The target is a DNA-binding Lrp family transcriptional regulator from Actinomycetes.

Target sequence: MLDDTDARILLALDSDPRSPVVELAARLRLARKTVQTRLARLEGVLRPHTERVPPRELGYAVAALVTAEVAQAELASVVRGLRAIPEVLEAAATTGEGDIVCRVVAADPEDLYRVGQQILACPGIQRTSTVVLLRDLVPYRTAPLLQQHLRRHERSAAARQAGGST

Starting minibinder sequence: MKELSDEEFEELHQILKELMKLINRLERLAKDSEDPETREEFRELAEEVIAYFDFFWHQFQEQDELRRRRR

Modelled complex:
Amino acid sequence: MLDDTDARILLALDSDPRSPVVELAARLRLARKTVQTRLARLEGVLRPHTERVPPRELGYAVAALVTAEVAQAELASVVRGLRAIPEVLEAAATTGEGDIVCRVVAADPEDLYRVGQQILACPGIQRTSTVVLLRDLVPYRTAPLLQQHLRRHERSAAARQAGGST
Amino acid sequence: MKELSDEEFEELHQILKELMKLINRLERLAKDSEDPETREEFRELAEEVIAYFDFFWHQFQEQDELRRRRR
């Protein structure tokens, strides 16, 4: 579980990703060894660097959600098929009307059609439905969650201190 | 090419929604058809609608860029 120190380090790195340990420690008022230890631990928790690449930077200008119906007992086969398609960035089982939803990227809408046909060709996929994501309104982010976590811990610490003094 | 009004830009958004609905319906008809020739005909129609979607999608992206610069 990430704690307040981890959150403070991560938020500081958003501002300056190349901050040396010395600068982070000084800025955050932490011991250098503490920062070093936390950075090493965070490497085991954080997602790989490649997951930070925006698909547009690789020429994938189109984003879409593809929902699919999966034949009973075919989910494992479908997952194997989806893993073989690089343009399928992620997929999840859903509680909605479809059985799975895939996040898909493509160079353009005609290329998206090609990818959709690859998905449909996977053994076990019965039907698909596509929604093109036209523009980002709120991009993926977790910084607000880290900030909220810190705010709640500040309030909890203040409340404990006030209660203890009563 | 020319900068669209706010109303025209919203209509472009609606056109893209309707084209995608049509593509999805054609794909469903193709999948549901038992006749191989009919399946291929529906797929070919879907491909033609996708070409129109591609054109309007590029217009939408260009208009979105123009509107961001105006701010």

All structures and binding outcomes here are computed predictions, not measurements.

## Design 1: R28->K

In the R28->K variant, predicted binding is weaker than in the starting design. R28, on the binder's first helix, sits close to target R127, so two positive charges face each other. Lysine keeps that charge, but the variant cannot be placed reliably on the target, which leaves the cause of the loss unclear. The starting sequence remains the working design.

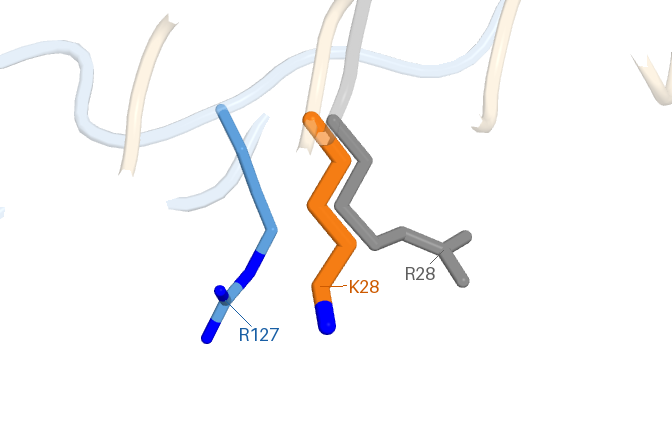
The R28->K swap beside target R127, with the old side chain in gray, the new one in orange and the target in blue. Here and below, any dashes link polar atoms that lie close in one sampled model; the description keeps to bonds found in a majority of the models.

## Design 2: D54->S, F60->Y

For the binder carrying D54->S and F60->Y, the modelled association is favored over the working design. On the binder's second helix, D54 lies near the like charges of target D108 and E110. Serine removes that opposition, keeps contact with target P109 and hydrogen-bonds to E110. Tyrosine at binder position 60 still rests against target L134 and adds a hydrogen bond to R135. Either swap could account for the gain, and both carry forward.

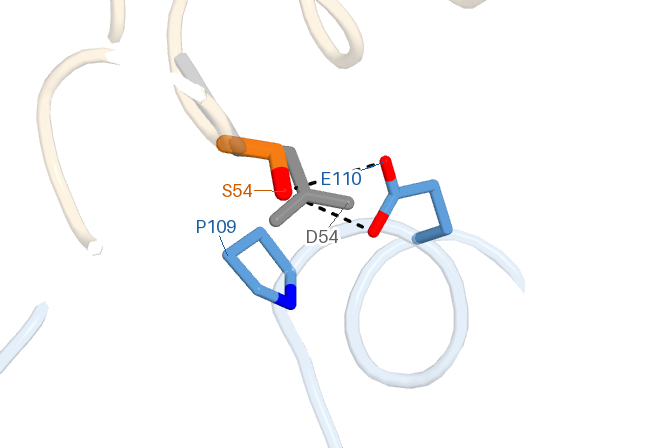
The D54->S swap with target P109 and E110.

## Design 3: D32->W, S54->N

Following D32->W and S54->N, the complex is predicted to be far less stable. Tryptophan cannot make the salt bridge that binder D32 forms with target R127, and asparagine replaces the small serine that bonds to target E110. No dependable arrangement emerges for this variant, so neither swap can be singled out. Both are dropped.

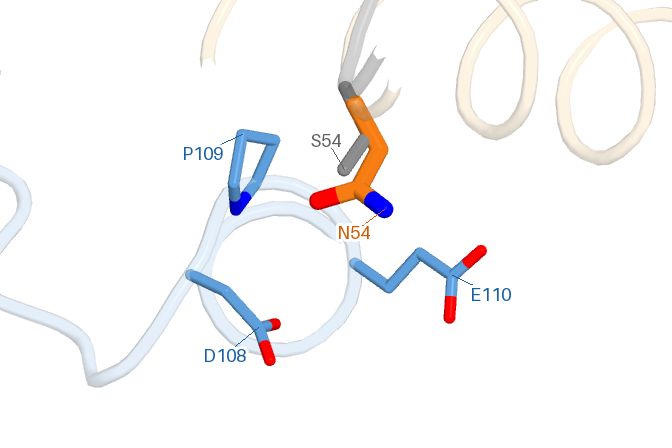
The S54->N swap with target D108, P109 and E110.

## Design 4: L22->E

L22->E gives what is predicted to be a better binder than the working design. Neither side chain at this first-helix position touches the target consistently. Elsewhere, binder N24 regains packing against target T130, while binder D64 loses its salt bridge to target R135. These shifts do not clearly explain the gain. E22 joins the working design.

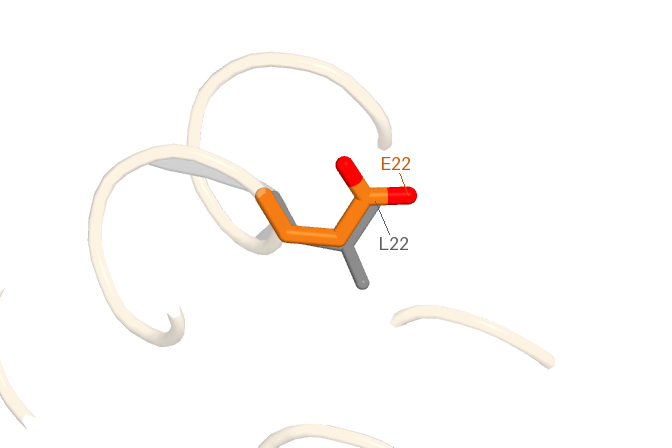
The L22->E swap, with no target residue near enough to draw.

## Design 5: W57->Y

W57->Y makes a worse binder in the prediction. W57, on the second helix, lies against target A61, V62 and P109. Tyrosine keeps the last two, reaches target V132 and L134, and hydrogen-bonds to the A61 backbone. Binder D64 also recovers its salt bridge. On the first helix, however, binder N24 and K31 lose packing against target T130 and L120, respectively, which may outweigh the new contacts. W57 stays.

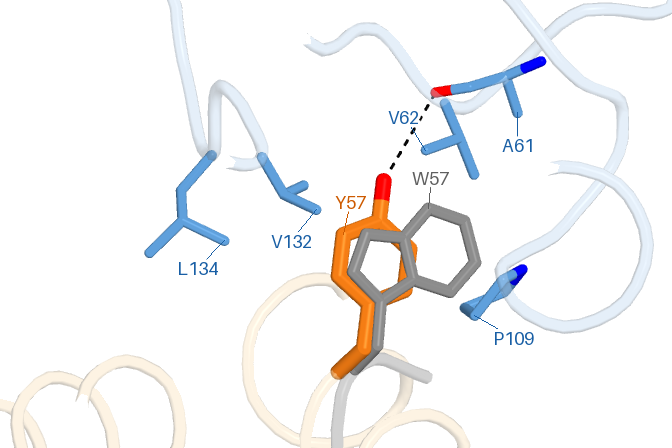
The W57->Y swap among target A61, V62, P109, V132 and L134.

## Design 6: R28->T, R43->F, S54->M, Q61->V

Given R28->T, R43->F, S54->M and Q61->V, binding is expected to be greatly diminished. Binder T28 only grazes target R127 and T128, while binder F43 gains contact with target Q117. Methionine at 54 spreads over target D108, P109 and E110 without serine's hydrogen bond, and valine at 61 loses glutamine's bond to the target L134 backbone. Replacing those polar links with nonpolar side chains is a plausible cost. None of the swaps is kept.

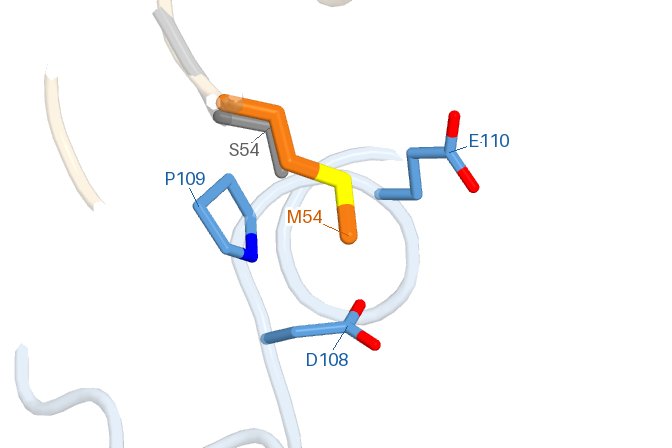
The S54->M swap with target D108, P109 and E110.

## Design 7: E47->I, D64->H

In the variant with E47->I and D64->H, computed binding is much weaker than in the working design. Both swaps remove an acid from the second helix, where binder E47 meets target Y113 and binder D64 meets target R135. Isoleucine also favors a helix less than glutamate does, but the variant's placement is too uncertain to support an explanation. Both acids stay.

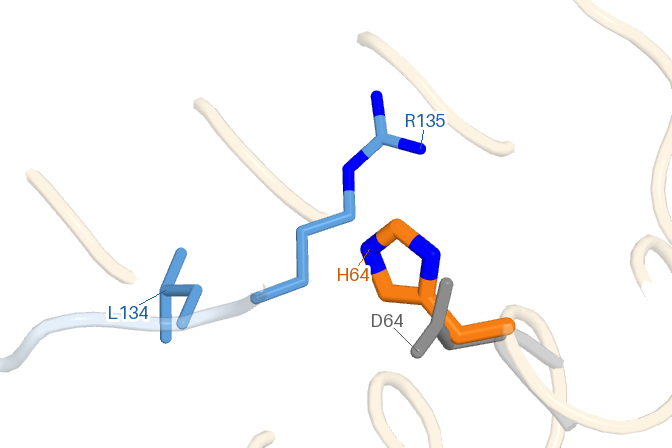
The D64->H swap near target L134 and R135, with the variant overlaid on the earlier design's pose.

## Design 8: E27->Q, I50->V

With E27->Q and I50->V, the predicted association is more favorable than the working design's. Binder E27, on the first helix, lies against target Y113, whereas neutral glutamine hydrogen-bonds to target Q117 and touches L120. On the second helix, valine keeps isoleucine's contacts with target E110 and Y113. The visible change is at 27, though neither swap is tested alone. Both enter the working design.

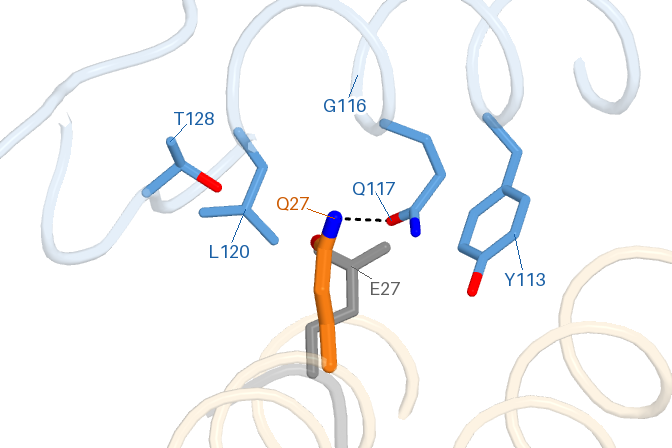
The E27->Q swap with target Y113, G116, Q117, L120 and T128.

## Design 9: K31->H, R43->E

After K31->H and R43->E, the modelled complex is about equally stable. On the first helix, histidine retains lysine's contact with target L120 and adds Q126. Binder position 43 only brushes the target with either charge, which may explain why the reversal is tolerated. The working design is unchanged.

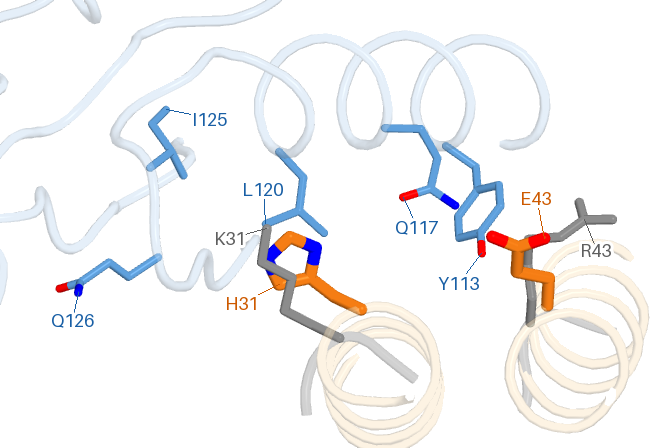
The K31->H and R43->E swaps with target Y113, Q117, L120, I125 and Q126.

## Design 10: I23->L, S54->R

I23->L with S54->R is predicted to give a poorer binder than the working design. Leucine on the first helix touches target Y113, as isoleucine does. Arginine at 54 forms a salt bridge with target D108 and lies along P109 and E110, but gives up the hydrogen bond to E110. A small hydroxyl may suit this acidic patch better than a long positive side chain, although the swap at 23 could also contribute. Neither is kept.

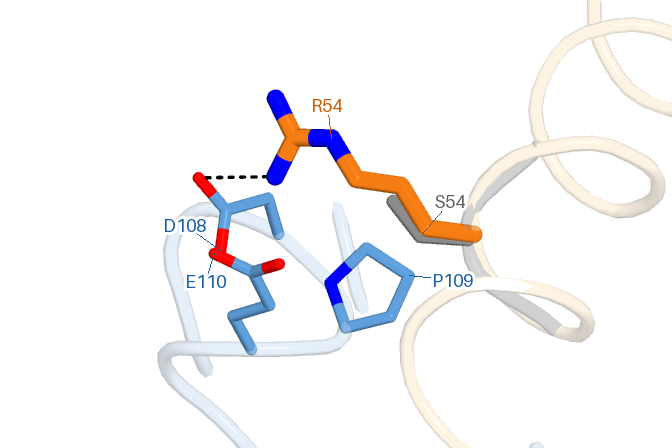
The S54->R swap with target D108, P109 and E110.

## Design 11: R43->E

R43->E alone brings essentially no change in predicted binding. Arginine skims target Y113, and glutamate skims Y113 and Q117, consistent with a position at the rim of the interface. Comparison with design 9 suggests that K31->H also adds little in this background. The working design retains R43.

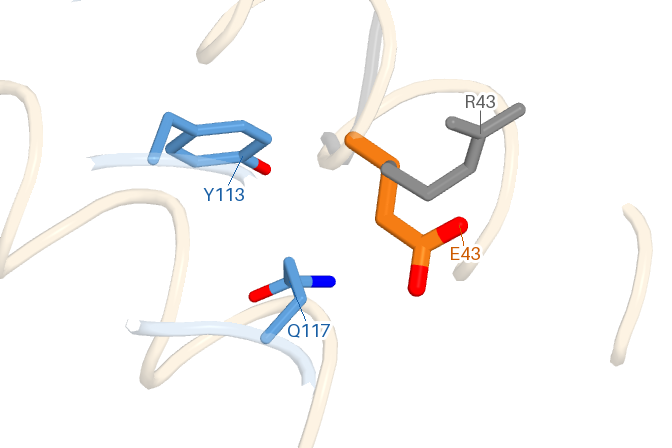
The R43->E swap near target Y113 and Q117.

## Design 12: M20->Q, Q27->M, R28->N, K31->H

Given M20->Q, Q27->M, R28->N and K31->H, binding is expected to improve. All four sit on the first helix. Glutamine at 20 keeps contact with target T130 and adds V132. Methionine at 27 trades the hydrogen bond to target Q117 for packing across Y113, G116 and L120, while binder I23 loses contact with Y113.

Asparagine at 28 removes the positive charge beside target R127 and bonds to the backbone of target T128. Histidine at 31 touches target L120 and Q126 and, unlike in design 9, bonds to the I125 backbone. Less repulsion and added backbone bonding plausibly help, but no single swap can take the credit. All four carry forward.

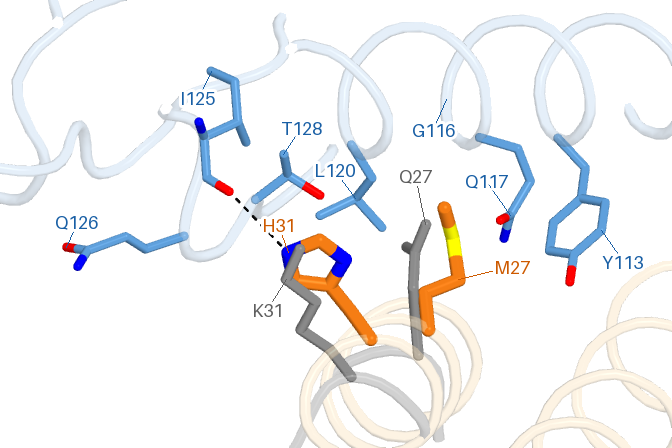
The Q27->M and K31->H swaps with target Y113, G116, Q117, L120, I125, Q126 and T128.

## Design 13: D32->K

In the D32->K variant, predicted binding is about as strong as in the working design. The salt bridge from binder D32 to target R127 disappears, and lysine finds no lasting partner. That bridge therefore appears dispensable in this background. D32 remains in the working design.

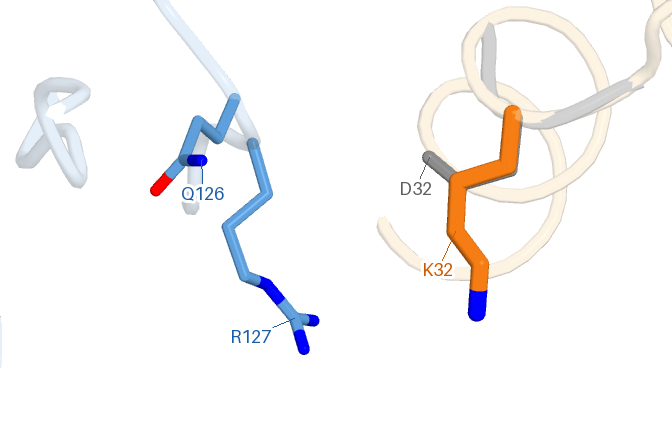
The D32->K swap near target Q126 and R127.

## Design 14: W57->Y

For the current binder carrying W57->Y, the computed association is on par with the working design. Tyrosine keeps target V62 and P109 and exchanges A61 for L134. The first-helix contact losses of design 5 do not recur, suggesting that this swap's cost depends on the rest of the binder. W57 is retained.

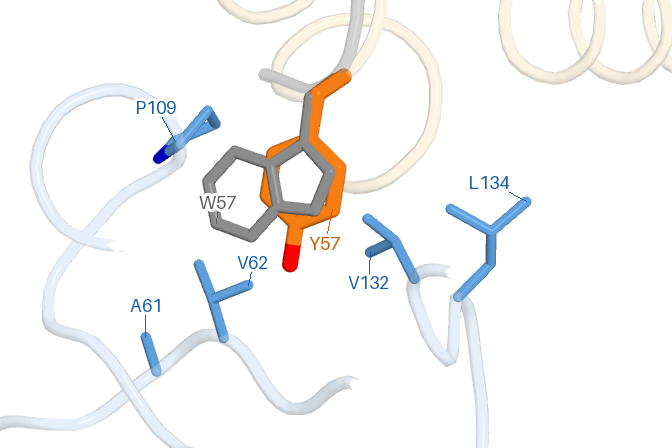
The W57->Y swap with target A61, V62, P109, V132 and L134.

## Design 15: F9->I, N28->D, A46->P, Y60->H

Following F9->I, N28->D, A46->P and Y60->H, the predicted complex is much less stable. Binder position 9 loses a faint contact with target R135, and position 60 loses its hydrogen bond to that residue. Aspartate at 28 gains a salt bridge to target R127 but forfeits the T128 backbone bond.

Proline at 46 still touches target Y113, but it lacks a backbone NH and may distort the second helix. Binder M27 and H31 both lose target L120, and M27 loses G116, although H31 gains a bond to the target Q126 backbone. With several possible causes, the loss cannot be assigned to one swap. None is adopted.

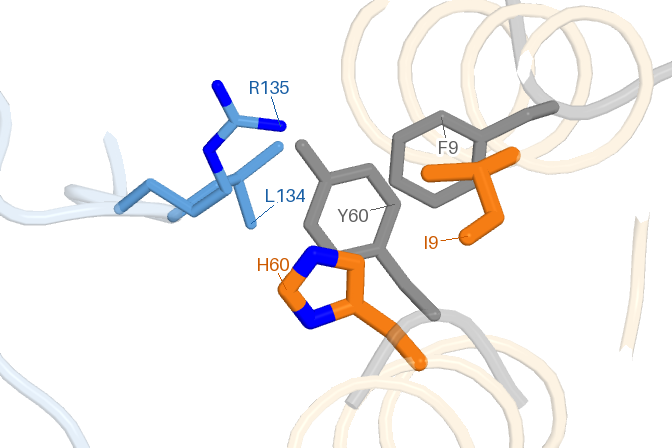
The Y60->H and F9->I swaps with target L134 and R135.

## Design 16: E7->K, R68->K

E7->K with R68->K is predicted to leave the binder level with the working design. These positions lie toward the binder's two ends, and neither engages the target steadily before or after. That probably explains why even the charge reversal at 7 makes little difference. Neither swap carries forward.

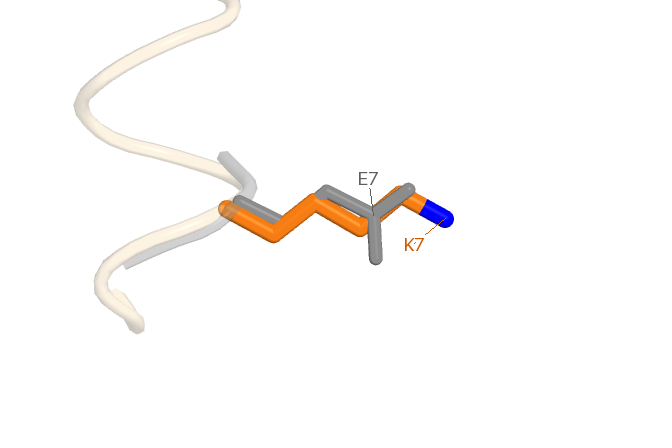
The E7->K swap, with no target residue close enough to show.

## Design 17: F9->L, N24->F, N28->Y, Y60->W

F9->L, N24->F, N28->Y and Y60->W together make a far worse binder in the prediction. The aromatic rings at 24 and 28 still touch the target strand, but the asparagines' bonds to the backbone of target T130 and T128 are gone. Tryptophan at 60 bonds to the target L134 backbone in place of R135, and leucine at 9 no longer reaches R135.

Binder H13, Q20 and M27 also shed contacts, while binder V50 gains target P109. Bulky rings seem a poor substitute for backbone bonds here, though the other swaps may share the blame. The working design stands.

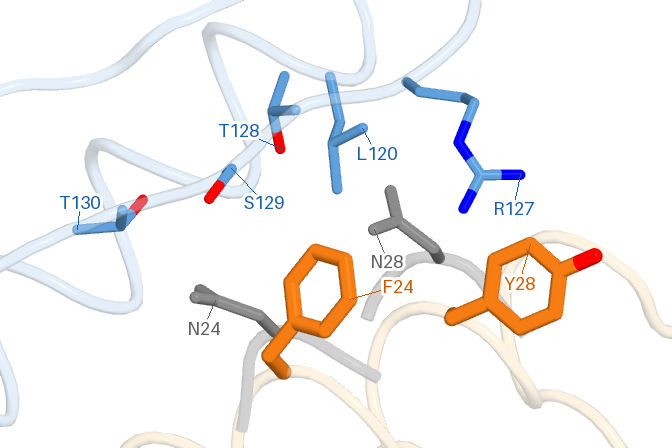
The N24->F and N28->Y swaps with target L120, R127, T128, S129 and T130.

## Design 18: Q59->L

Given Q59->L, expected binding is essentially unaltered. Although this second-helix position neighbors binder Y60, neither glutamine nor leucine makes sustained contact with the target, so the added nonpolar surface appears to have nothing to meet. Q59 stays.

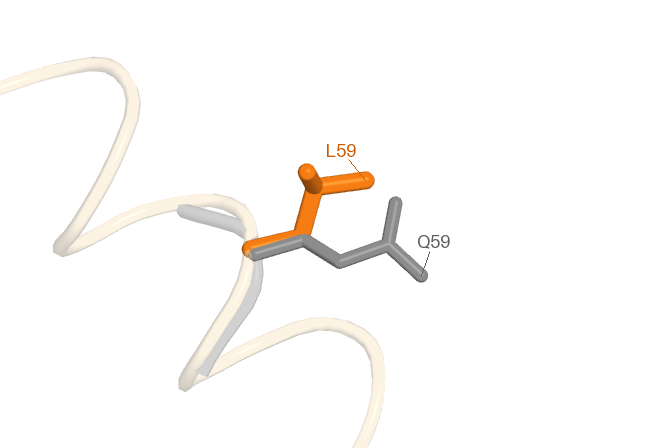
The Q59->L swap, with no target residue within drawing range.

## Design 19: N28->Q, R43->M, E47->I, V50->F

In the variant with N28->Q, R43->M, E47->I and V50->F, modelled binding is far weaker than in the working design. Glutamine at 28 keeps the target T128 backbone bond and adds one to Q126. Binder M43 remains peripheral, and binder I47 still touches target Y113.

Phenylalanine at 50 keeps target Y113 but loses E110. Nearby, binder A46 loses Y113 and binder S54 loses its bond to E110, while on the other helix D32 loses its salt bridge. The larger ring may crowd the target helix, but E47->I also features in design 7's large loss and is another suspect. All four swaps are dropped.

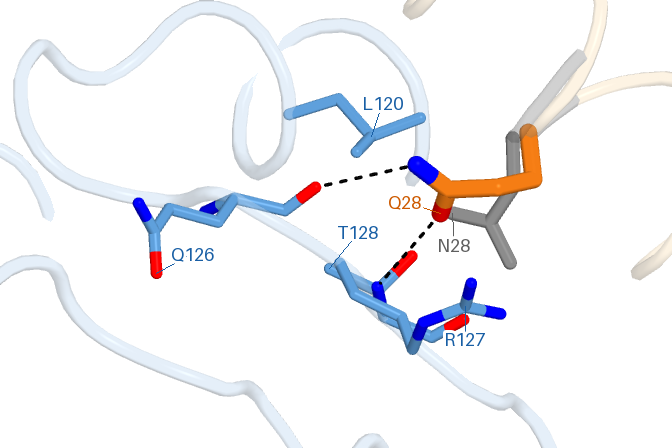
The N28->Q swap with target L120, Q126, R127 and T128.

## The resulting binder

Design 12 is the best overall, with a confidently modelled interface and predicted binding far better than the start. It carries M20->Q, L22->E, E27->M, R28->N, K31->H, I50->V, D54->S and F60->Y.

Final sequence: MKELSDEEFEELHQILKELQKEINRLMNLAHDSEDPETREEFRELAEEVVAYFSFFWHQYQEQDELRRRRR

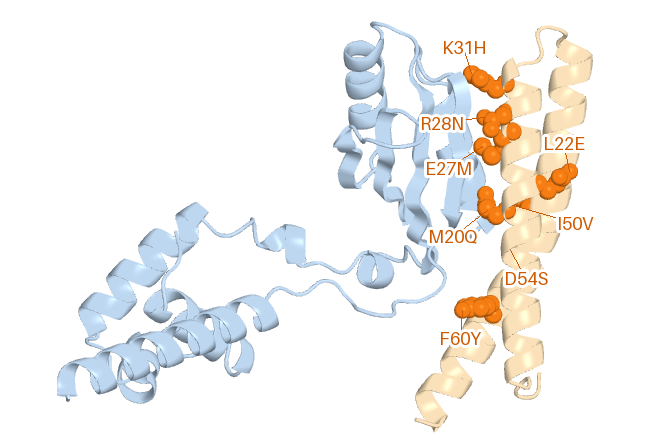
The whole final complex, with the target in pale blue, the binder in pale orange and side chains that differ from the start as orange spheres.

## What the target wants

On the binder's first helix, the predictions favor neutral polar side chains that bond to the target backbone: N24 to target T130, N28 to T128 and H31 to I125. Beside them, the flexible, nonpolar binder M27 covers target Y113, G116 and L120, and binder Q20 meets target T130 and V132.

On the second helix, they favor compact residues facing target P109, E110 and Y113, namely binder A46, V50 and a hydrogen-bonding S54. Aromatic binder F53 and W57 cover the nonpolar patch around target P109, with tyrosine matching tryptophan in only one of two backgrounds. At the target's L134 and R135 loop, binder Y60 and Q61 supply hydrogen bonds, while binder H13 and L16 add packing.

The predictions argue against an acid or a long side chain at binder position 54, aromatic rings at 24, 28 and 50, proline at 46, isoleucine at 47, and losing the polar groups at 60 and 61. These cautions come from combined swaps, so each remains an inference. Salt bridges alone are a poor guide, since designs that add one at 28 or 54 fare worse and removing the one at 32 changes little. Binder positions 7, 59 and 68 tolerate the swaps tried, as 43 does glutamate, but the predicted gain from E22 shows that a position outside the interface can still matter.